User: What chemical problem does this site on subunit F of the Mycoplasmatota V-type ATP synthase pose for a nanobody?

The target sequence is: MNNKMDIVAIGTNDTVLLFSAVGCVPIIKESLAEVEKTIFQLAKKSKIIFIDEELYEKIPETIETYQSSLFPMIIPVPMKEDGIGVGLKKVQKNVEKAIGINIF

The starting nanobody is: DVQLVESGGGLVQPGGSLRLSCAASGDISSIDVMGWYRQAPGKQRELVATITRHGNAYYADSVKGRFTISRDNAKNTVYLQMNSLRPEDTAVYYCNAFRVDEDYDSYHYWGQGTLVTVSS

Modelled complex:
């Protein structure tokens, strides 16, 4: 855990910023091409990439590239308004487990 | 550099209400998220509520329906309206501000806290 980009959250709009409250570095990207490029760059640095589940479904080849790797783990989470609370709770639990401390 | 000043804490009876304020000053042009955390004696600091610059908010289950976070962007101030207070809400409440820059370096800023006591 010596890289500030170890735990990242990728989404398409402002709601991804909420994940800063649960220990992620939030990244907003507006196109699939930018998302895929970002994942490629993060694969060298990140251990966990949480991604908007709607994006996850649209990039199956990219997801498959990393399924056999230990890092990064790419985990889909809901980021729409009516599911964001479920997504935040799941991330909070995983981040606390990975870091071994409660946030902040 | 960002400075946060909390206010509005105090002593209140169970069932009562308080409104906390947190004013941000300094280099505040790019604050992305503000929020409230609390720490009761002997416990770890926990998230209470958080809000983005566009008004998207999240609440801990323990306060949902009783607390409301809001943000006045013109004043760079975040508020926490706390209703139906319980003794379990007794804690020091800390304001947090977060920003991330174009290189994805992230910054958290903390206030010094304001004490809320709900006497039974």
């Amino acid at each position: 855990m010596n890289n500030k980009m170890d735990i990242v959250a990728i989404g398409t709009n402002d709601t991804v910023l909420l994940f800063s409250a649960v220990g992620c570095v939030p990244i907003i990207k507006e196109s699939l091409a930018e998302v895929e490029k970002t994942i490629f760059q993060l694969a060298k640095k990140s251990k966990i990439i949480f991604i908007d589940e709607e994006l996850y479904e649209k990039i199956p080849e990219t997801i498959e590239t990393y399924q056999s790797s230990l890092f990064p783990m790419i985990i889909p989470v809901p980021m729409k308004e009516d599911g964001i609370g479920v997504g935040l709770k799941k991330v909070q639990k995983n981040v606390e487990k990975a870091i071994g401390i409660n946030i902040f | 550099d960002v400075q946060l000043v909390e206010s509005g804490g105090g002593l209140v009876q169970p069932g009562g209400s308080l409104r906390l304020s947190c004013a941000a000053s300094g280099d505040i042009s790019s604050i992305d998220v503000m929020g409230w955390y609390r720490q009761a004696p002997g416990k770890q600091r926990e998230l209470v509520a958080t809000i983005t610059r566009h008004g998207n908010a999240y609440y801990a289950d323990s306060v949902k329906g009783r607390f409301t976070i809001s943000r006045d962007n013109a004043k760079n101030t975040v508020y926490l309206q706390m209703n139906s207070l319980r003794p379990e809400d007794t804690a020091v409440y800390y304001c947090n501000a977060f920003r991330v820059d174009e290189d994805y370096d992230s910054y958290h800023y903390w206030g010094q806290g304001t004490l809320v006591t709900v006497s039974s």

Expert: The binder must cover a largely nonpolar surface while accommodating the charges around it. The target's helices present L17, L18, A21 and L88, and a strand adds V25, P26 and I27. Bordering these are its acidic D14 and basic K4, K29 and K89. Numbering is sequential along each chain, not an antibody scheme. All structures and binding changes here are a computational model's predictions rather than observations.

User: With the starting nanobody as the working design, what does V33→L/V100→L do?

Expert: Predicted affinity decreases. In CDR1, the longer side chain at 33 shifts from the target's L17 to L18, while in CDR3, L100 settles against the target's P26. The binder's D105 gains a salt bridge to K4, but its T50 leaves A21. Extra bulk may disturb the fit, though neither mutation can be singled out.

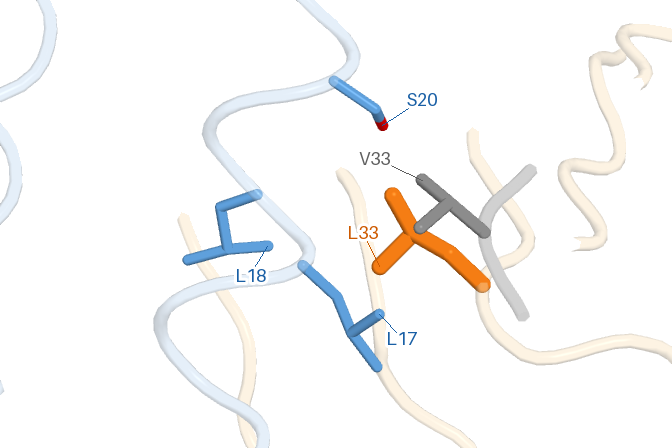
V33→L is shown near the target's L17, L18 and S20, with the old side chain gray, the new one orange and target residues blue. Only one of the repeated predictions is pictured each time, with dashes for its possible hydrogen bonds; a bond that most other predictions lack is treated as absent in the text.

User: What about Y58→F/Y104→F?

Expert: The pair is predicted to be harmful. Both rings keep their partners on the target: G85 and L88 for position 58 in CDR2, M5 and I27 for position 104 in CDR3. Removing the latter's hydroxyl costs a hydrogen bond to the target's K29, but this variant alone cannot show whether that matters.

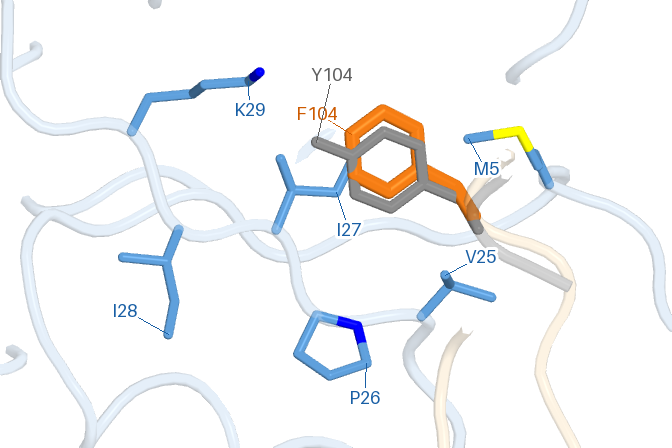
Y104→F is shown with the target's M5, I27 and K29.

User: And V33→N?

Expert: It is predicted to destabilize the complex greatly, leaving no reliable binding pose. Valine rests against the target's L17, and a polar amide is probably a poor partner for that hydrocarbon side chain.

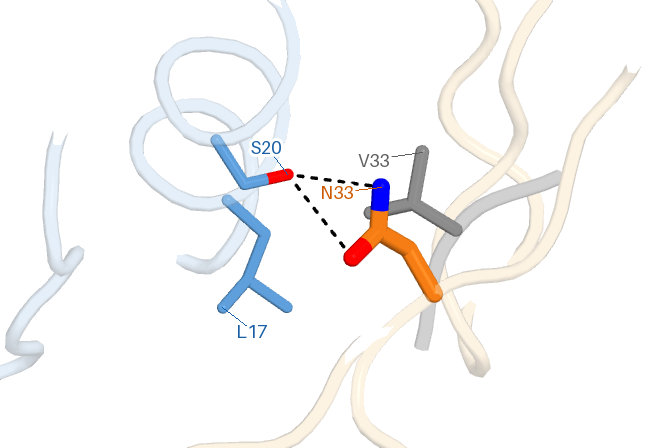
V33→N appears beside the target's L17 and S20.

User: How does S106→W fare in CDR3?

Expert: Predicted affinity decreases sharply, and the model cannot place the binder with confidence. Serine only grazes the target's V25, but a light contact need not mean spare room. The large indole may crowd the interface or reshape the loop.

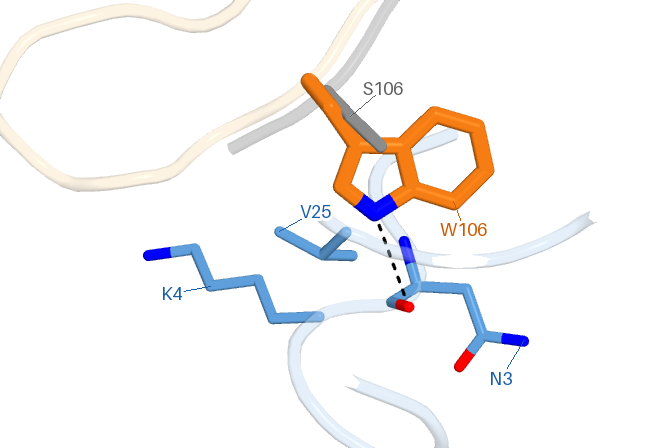
S106→W is drawn with the target's N3, K4 and V25.

User: What happens with V33→A/N56→G?

Expert: This variant is predicted to be very harmful, and no dependable pose emerges. Alanine offers less surface to the target's L17, and glycine lacks the amide through which the binder's N56 hydrogen-bonds to D14. Either loss could be responsible.

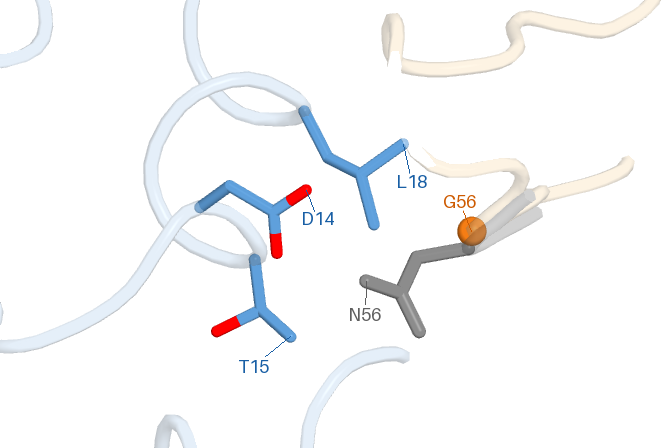
N56→G is shown near the target's D14, T15 and L18.

User: What does D32→S/Y58→S do?

Expert: It is predicted to destabilize the complex severely, leaving its arrangement uncertain. In the working design, D32 lies against the target's L17, and Y58 covers its G85 and L88. Both side chains shrink together, so their effects cannot be separated.

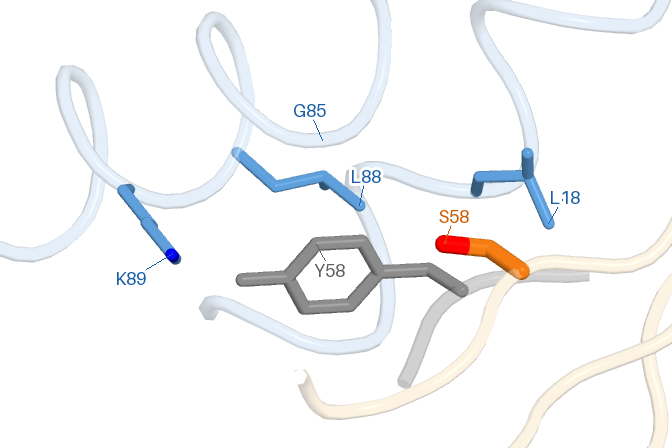
Y58→S appears with the target's G85, L88 and K89.

User: And Y58→N/F98→L?

Expert: Predicted affinity decreases greatly, with no trustworthy pose. The variant removes the ring beside the target's L88 and the CDR3 ring resting on its S20 and P26. Leucine stays nonpolar but lacks the flat face that often suits proline, which is one possible cause.

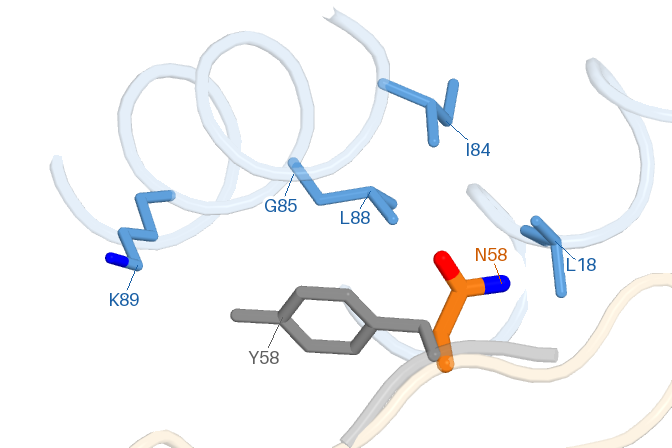
Y58→N, laid onto the earlier design's pose, is shown near the target's I84, G85 and L88.

User: What about Y58→A by itself?

Expert: It is predicted to be harmless, though it offers no gain and is not kept. Alanine only brushes the target's L18, I84 and L88, while the binder's T50 picks up contact with L18, perhaps compensating. The ring at 58 thus seems dispensable, so its loss alone is unlikely to explain the serine and asparagine variants.

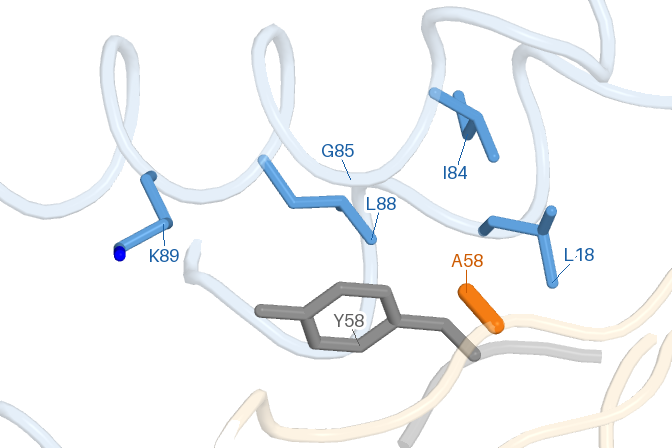
Y58→A is drawn with the target's L18, I84 and L88.

User: And Y104→F by itself?

Expert: Predicted affinity is essentially unchanged, and tyrosine stays. The ring still lies on the target's M5 and I27, so the lost hydrogen bond to K29 appears to matter little. The earlier decline with Y58→F/Y104→F may therefore come from Y58→F or from the combination, though the contacts do not show why.

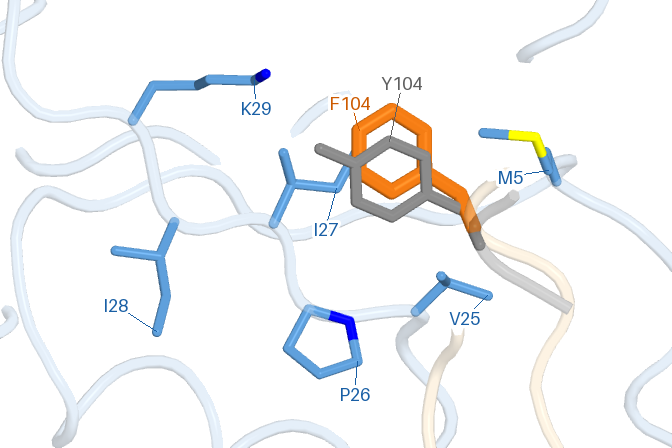
Y104→F appears beside the target's M5, I27 and K29.

User: What does T50→P/I51→V do in CDR2?

Expert: It is predicted to stabilize the complex and becomes the working design. Threonine touches the target's A21, whereas proline reaches both A21 and L18. V51 skims L18, where isoleucine made no lasting contact, and the binder's D105 gains a salt bridge to the target's K4. Replacing a hydroxyl with a nonpolar ring plausibly suits this helix face, but the credit belongs to the pair.

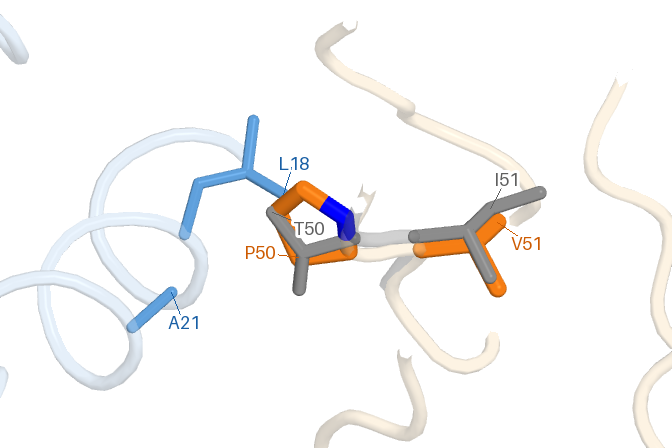
T50→P/I51→V is shown against the target's L18 and A21.

User: From there, what about F98→S/D105→P?

Expert: The pair is predicted to be very harmful. Serine hydrogen-bonds to the target's S20 but gives up the ring's packing on S20 and P26. Proline still touches the target's K4, without the salt bridge. The binder's Y104 also leaves M5 and I27, and its D32 leaves L17. This suggests a rearranged CDR3, for which new contacts, including a salt bridge from its E102 to K29, do not compensate.

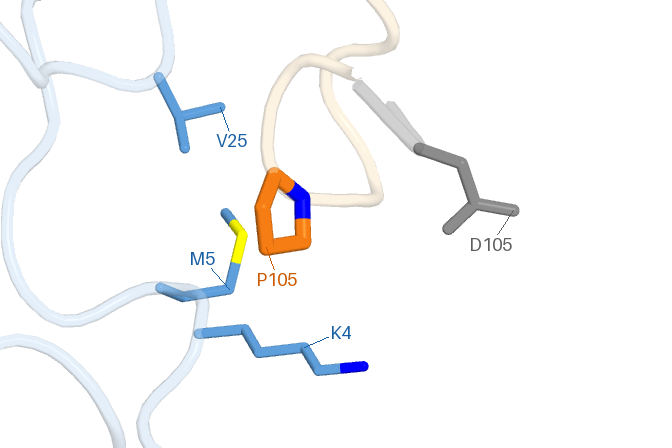
D105→P is shown near the target's K4, M5 and V25, with the old binder laid onto the new pose.

User: And P50→M?

Expert: This mutation is predicted to be helpful and joins V51 in the working design. Methionine contacts the same L18 and A21 of the target, and its flexible, nonpolar chain may fit them more closely. Nearby, the binder's H54 adds a backbone hydrogen bond to D14, its Y58 reaches I84, and its L47 moves from A21 to the target's F104. The gain comes despite lost hydrogen bonds from the binder's Y37 to the A21 backbone and from its Y104 to K29.

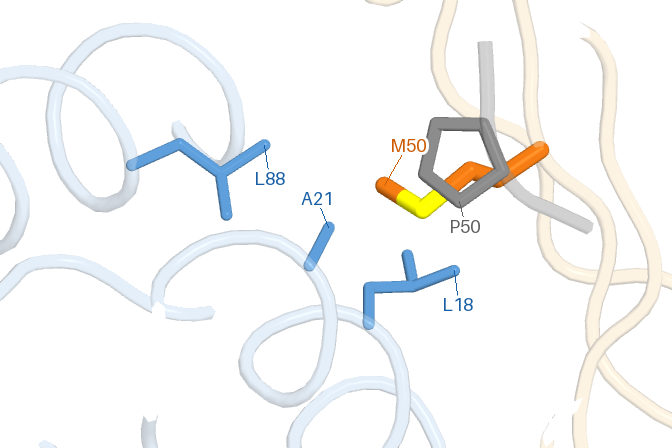
P50→M is drawn with the target's L18, A21 and L88.

User: How does Y104→K fare?

Expert: Predicted affinity decreases steeply. Tyrosine now lies across the target's M5, V25 and I27, whereas lysine finds no stable contact, and the binder's D103 loses its backbone hydrogen bond to K4. A positive charge probably suits neither this nonpolar patch nor the target's nearby K29.

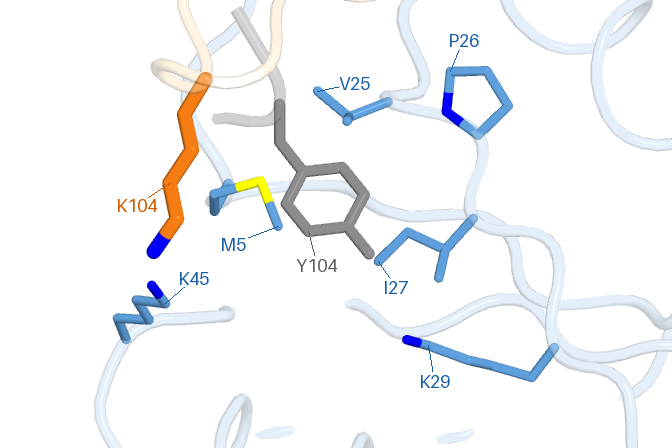
Y104→K appears with the target's M5, V25, I27 and K29.

User: What about M50→F/T52→F?

Expert: It is predicted to destabilize the complex greatly, and no convincing pose remains. The binder's T52 hydrogen-bonds to the target's D14 and touches L18, which M50 also contacts. Phenylalanine cannot make that bond, and two rigid rings may overcrowd the helix face.

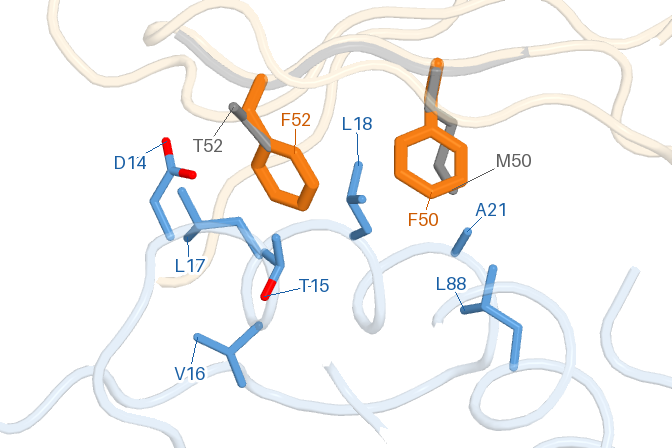
M50→F/T52→F, laid onto the earlier design's pose, is shown near the target's D14, L18 and A21.

User: What does S106→G do?

Expert: It is predicted to be harmful. In place of serine's faint contact with the target's V25, glycine forms a backbone hydrogen bond with its N3. Elsewhere, the binder's L47, H54 and Y58 lose the contacts they gained with M50. A more flexible CDR3 may let the whole binder shift.

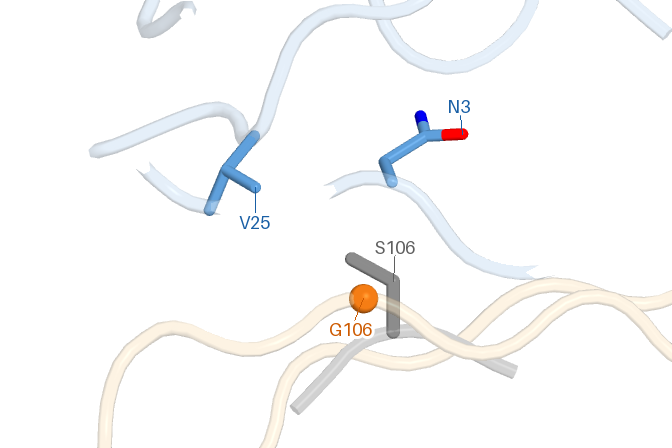
S106→G is drawn beside the target's N3 and V25.

User: And Y104→I?

Expert: Predicted affinity decreases greatly. Isoleucine keeps the target's M5 and I27 but misses V25, and the binder's D103 loses its backbone bond to K4. Since phenylalanine was tolerated in the starting design, this position seems to need an aromatic ring's shape as well as nonpolar character.

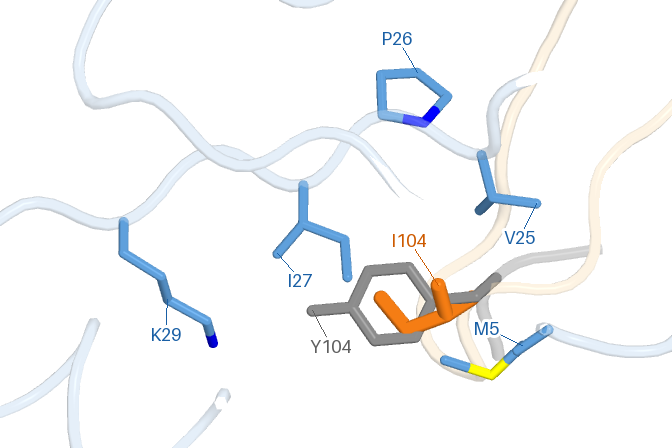
Y104→I is shown with the target's M5, V25 and I27.

User: What happens with D32→Y/N56→E?

Expert: The variant is predicted to be very harmful, with no reliable placement on the target. N56 hydrogen-bonds to the target's D14 and touches T15, so glutamate would likely bring like charges together. Tyrosine at 32 may also crowd the target's L17.

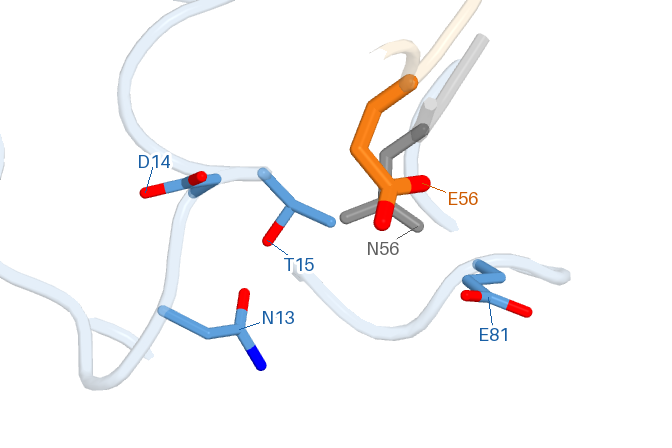
N56→E appears near the target's D14, T15 and E81.

User: How about Y58→W/D103→T?

Expert: This pair is predicted to destabilize the complex. Tryptophan retains the target's L88 but loses I84 and G85, and the binder's L47 leaves the target's F104. Threonine preserves the backbone hydrogen bond to the target's K4, and the binder's Y104 regains its bond to K29. The larger ring may fit poorly, although removing a negative charge near K4 could also contribute.

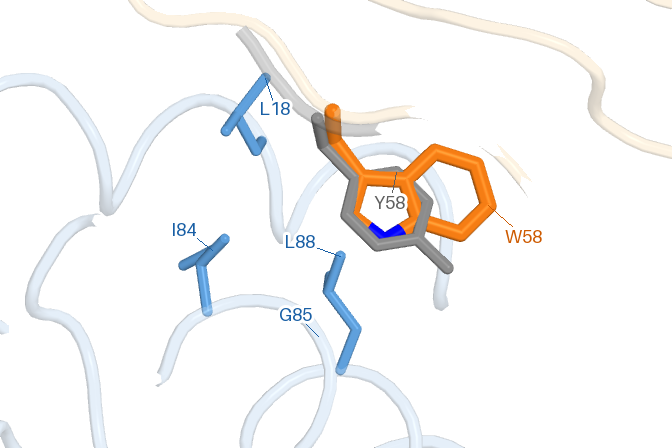
Y58→W is drawn with the target's I84, G85 and L88.

User: And V33→M/Y104→K?

Expert: Predicted affinity decreases sharply, and the pose is unresolved. The mutations replace the valine on the target's L17 and the ring on its M5, V25 and I27. Y104→K is already very harmful alone in the predictions, so little can be concluded about methionine.

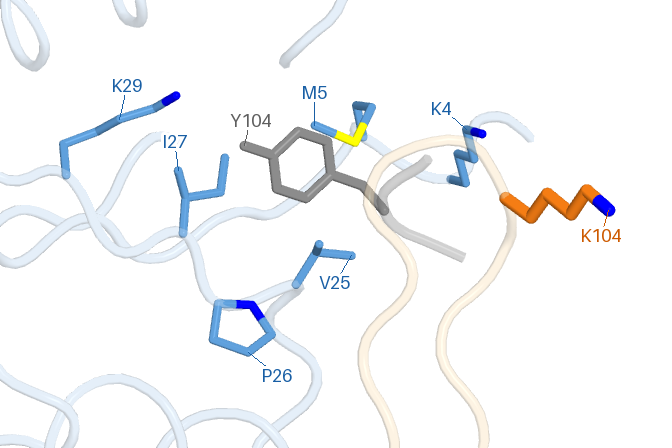
Y104→K, laid onto the earlier design's pose, is shown near the target's M5, V25 and I27.

User: Which design comes out best, and what does this target want from a binder?

Expert: The best carries T50→M/I51→V, with a confidently modelled interface and higher predicted affinity than the start.

Its sequence is: DVQLVESGGGLVQPGGSLRLSCAASGDISSIDVMGWYRQAPGKQRELVAMVTRHGNAYYADSVKGRFTISRDNAKNTVYLQMNSLRPEDTAVYYCNAFRVDEDYDSYHYWGQGTLVTVSS

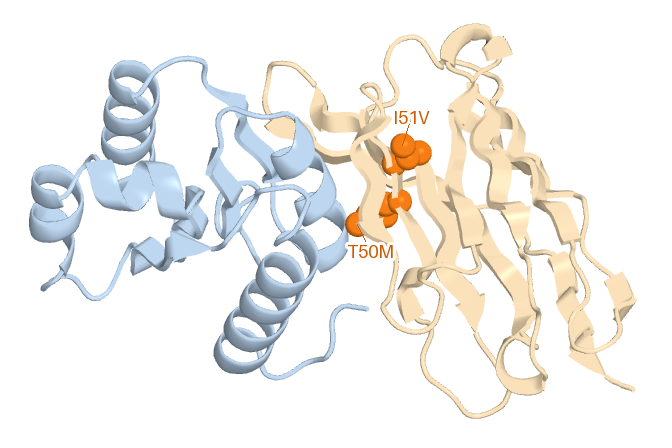
The whole final complex is shown with the target pale blue, the binder pale orange and the side chains that differ from the start as orange spheres.

The predictions favor closely fitted nonpolar contacts: methionine at binder position 50 against the target's L18 and A21, valine at 33 against L17, and an aromatic ring at 104 over M5, V25 and I27, with its hydroxyl apparently optional. They also support keeping F98 on the target's S20 and P26, although it was only changed in pairs.

Around that core, the favored design places the hydrogen-bonding T52, H54 and N56 beside the target's D14, and the acidic D61 and D105 opposite its K89 and K4, though their individual contributions are untested. Binder position 58 tolerates alanine in the starting design, while 106 does better with serine than with tryptophan or glycine.

The changes to avoid, by these predictions, are a polar amide at 33, lysine or isoleucine at 104 and, less certainly, paired rings at 50 and 52 or a negative charge facing the target's D14.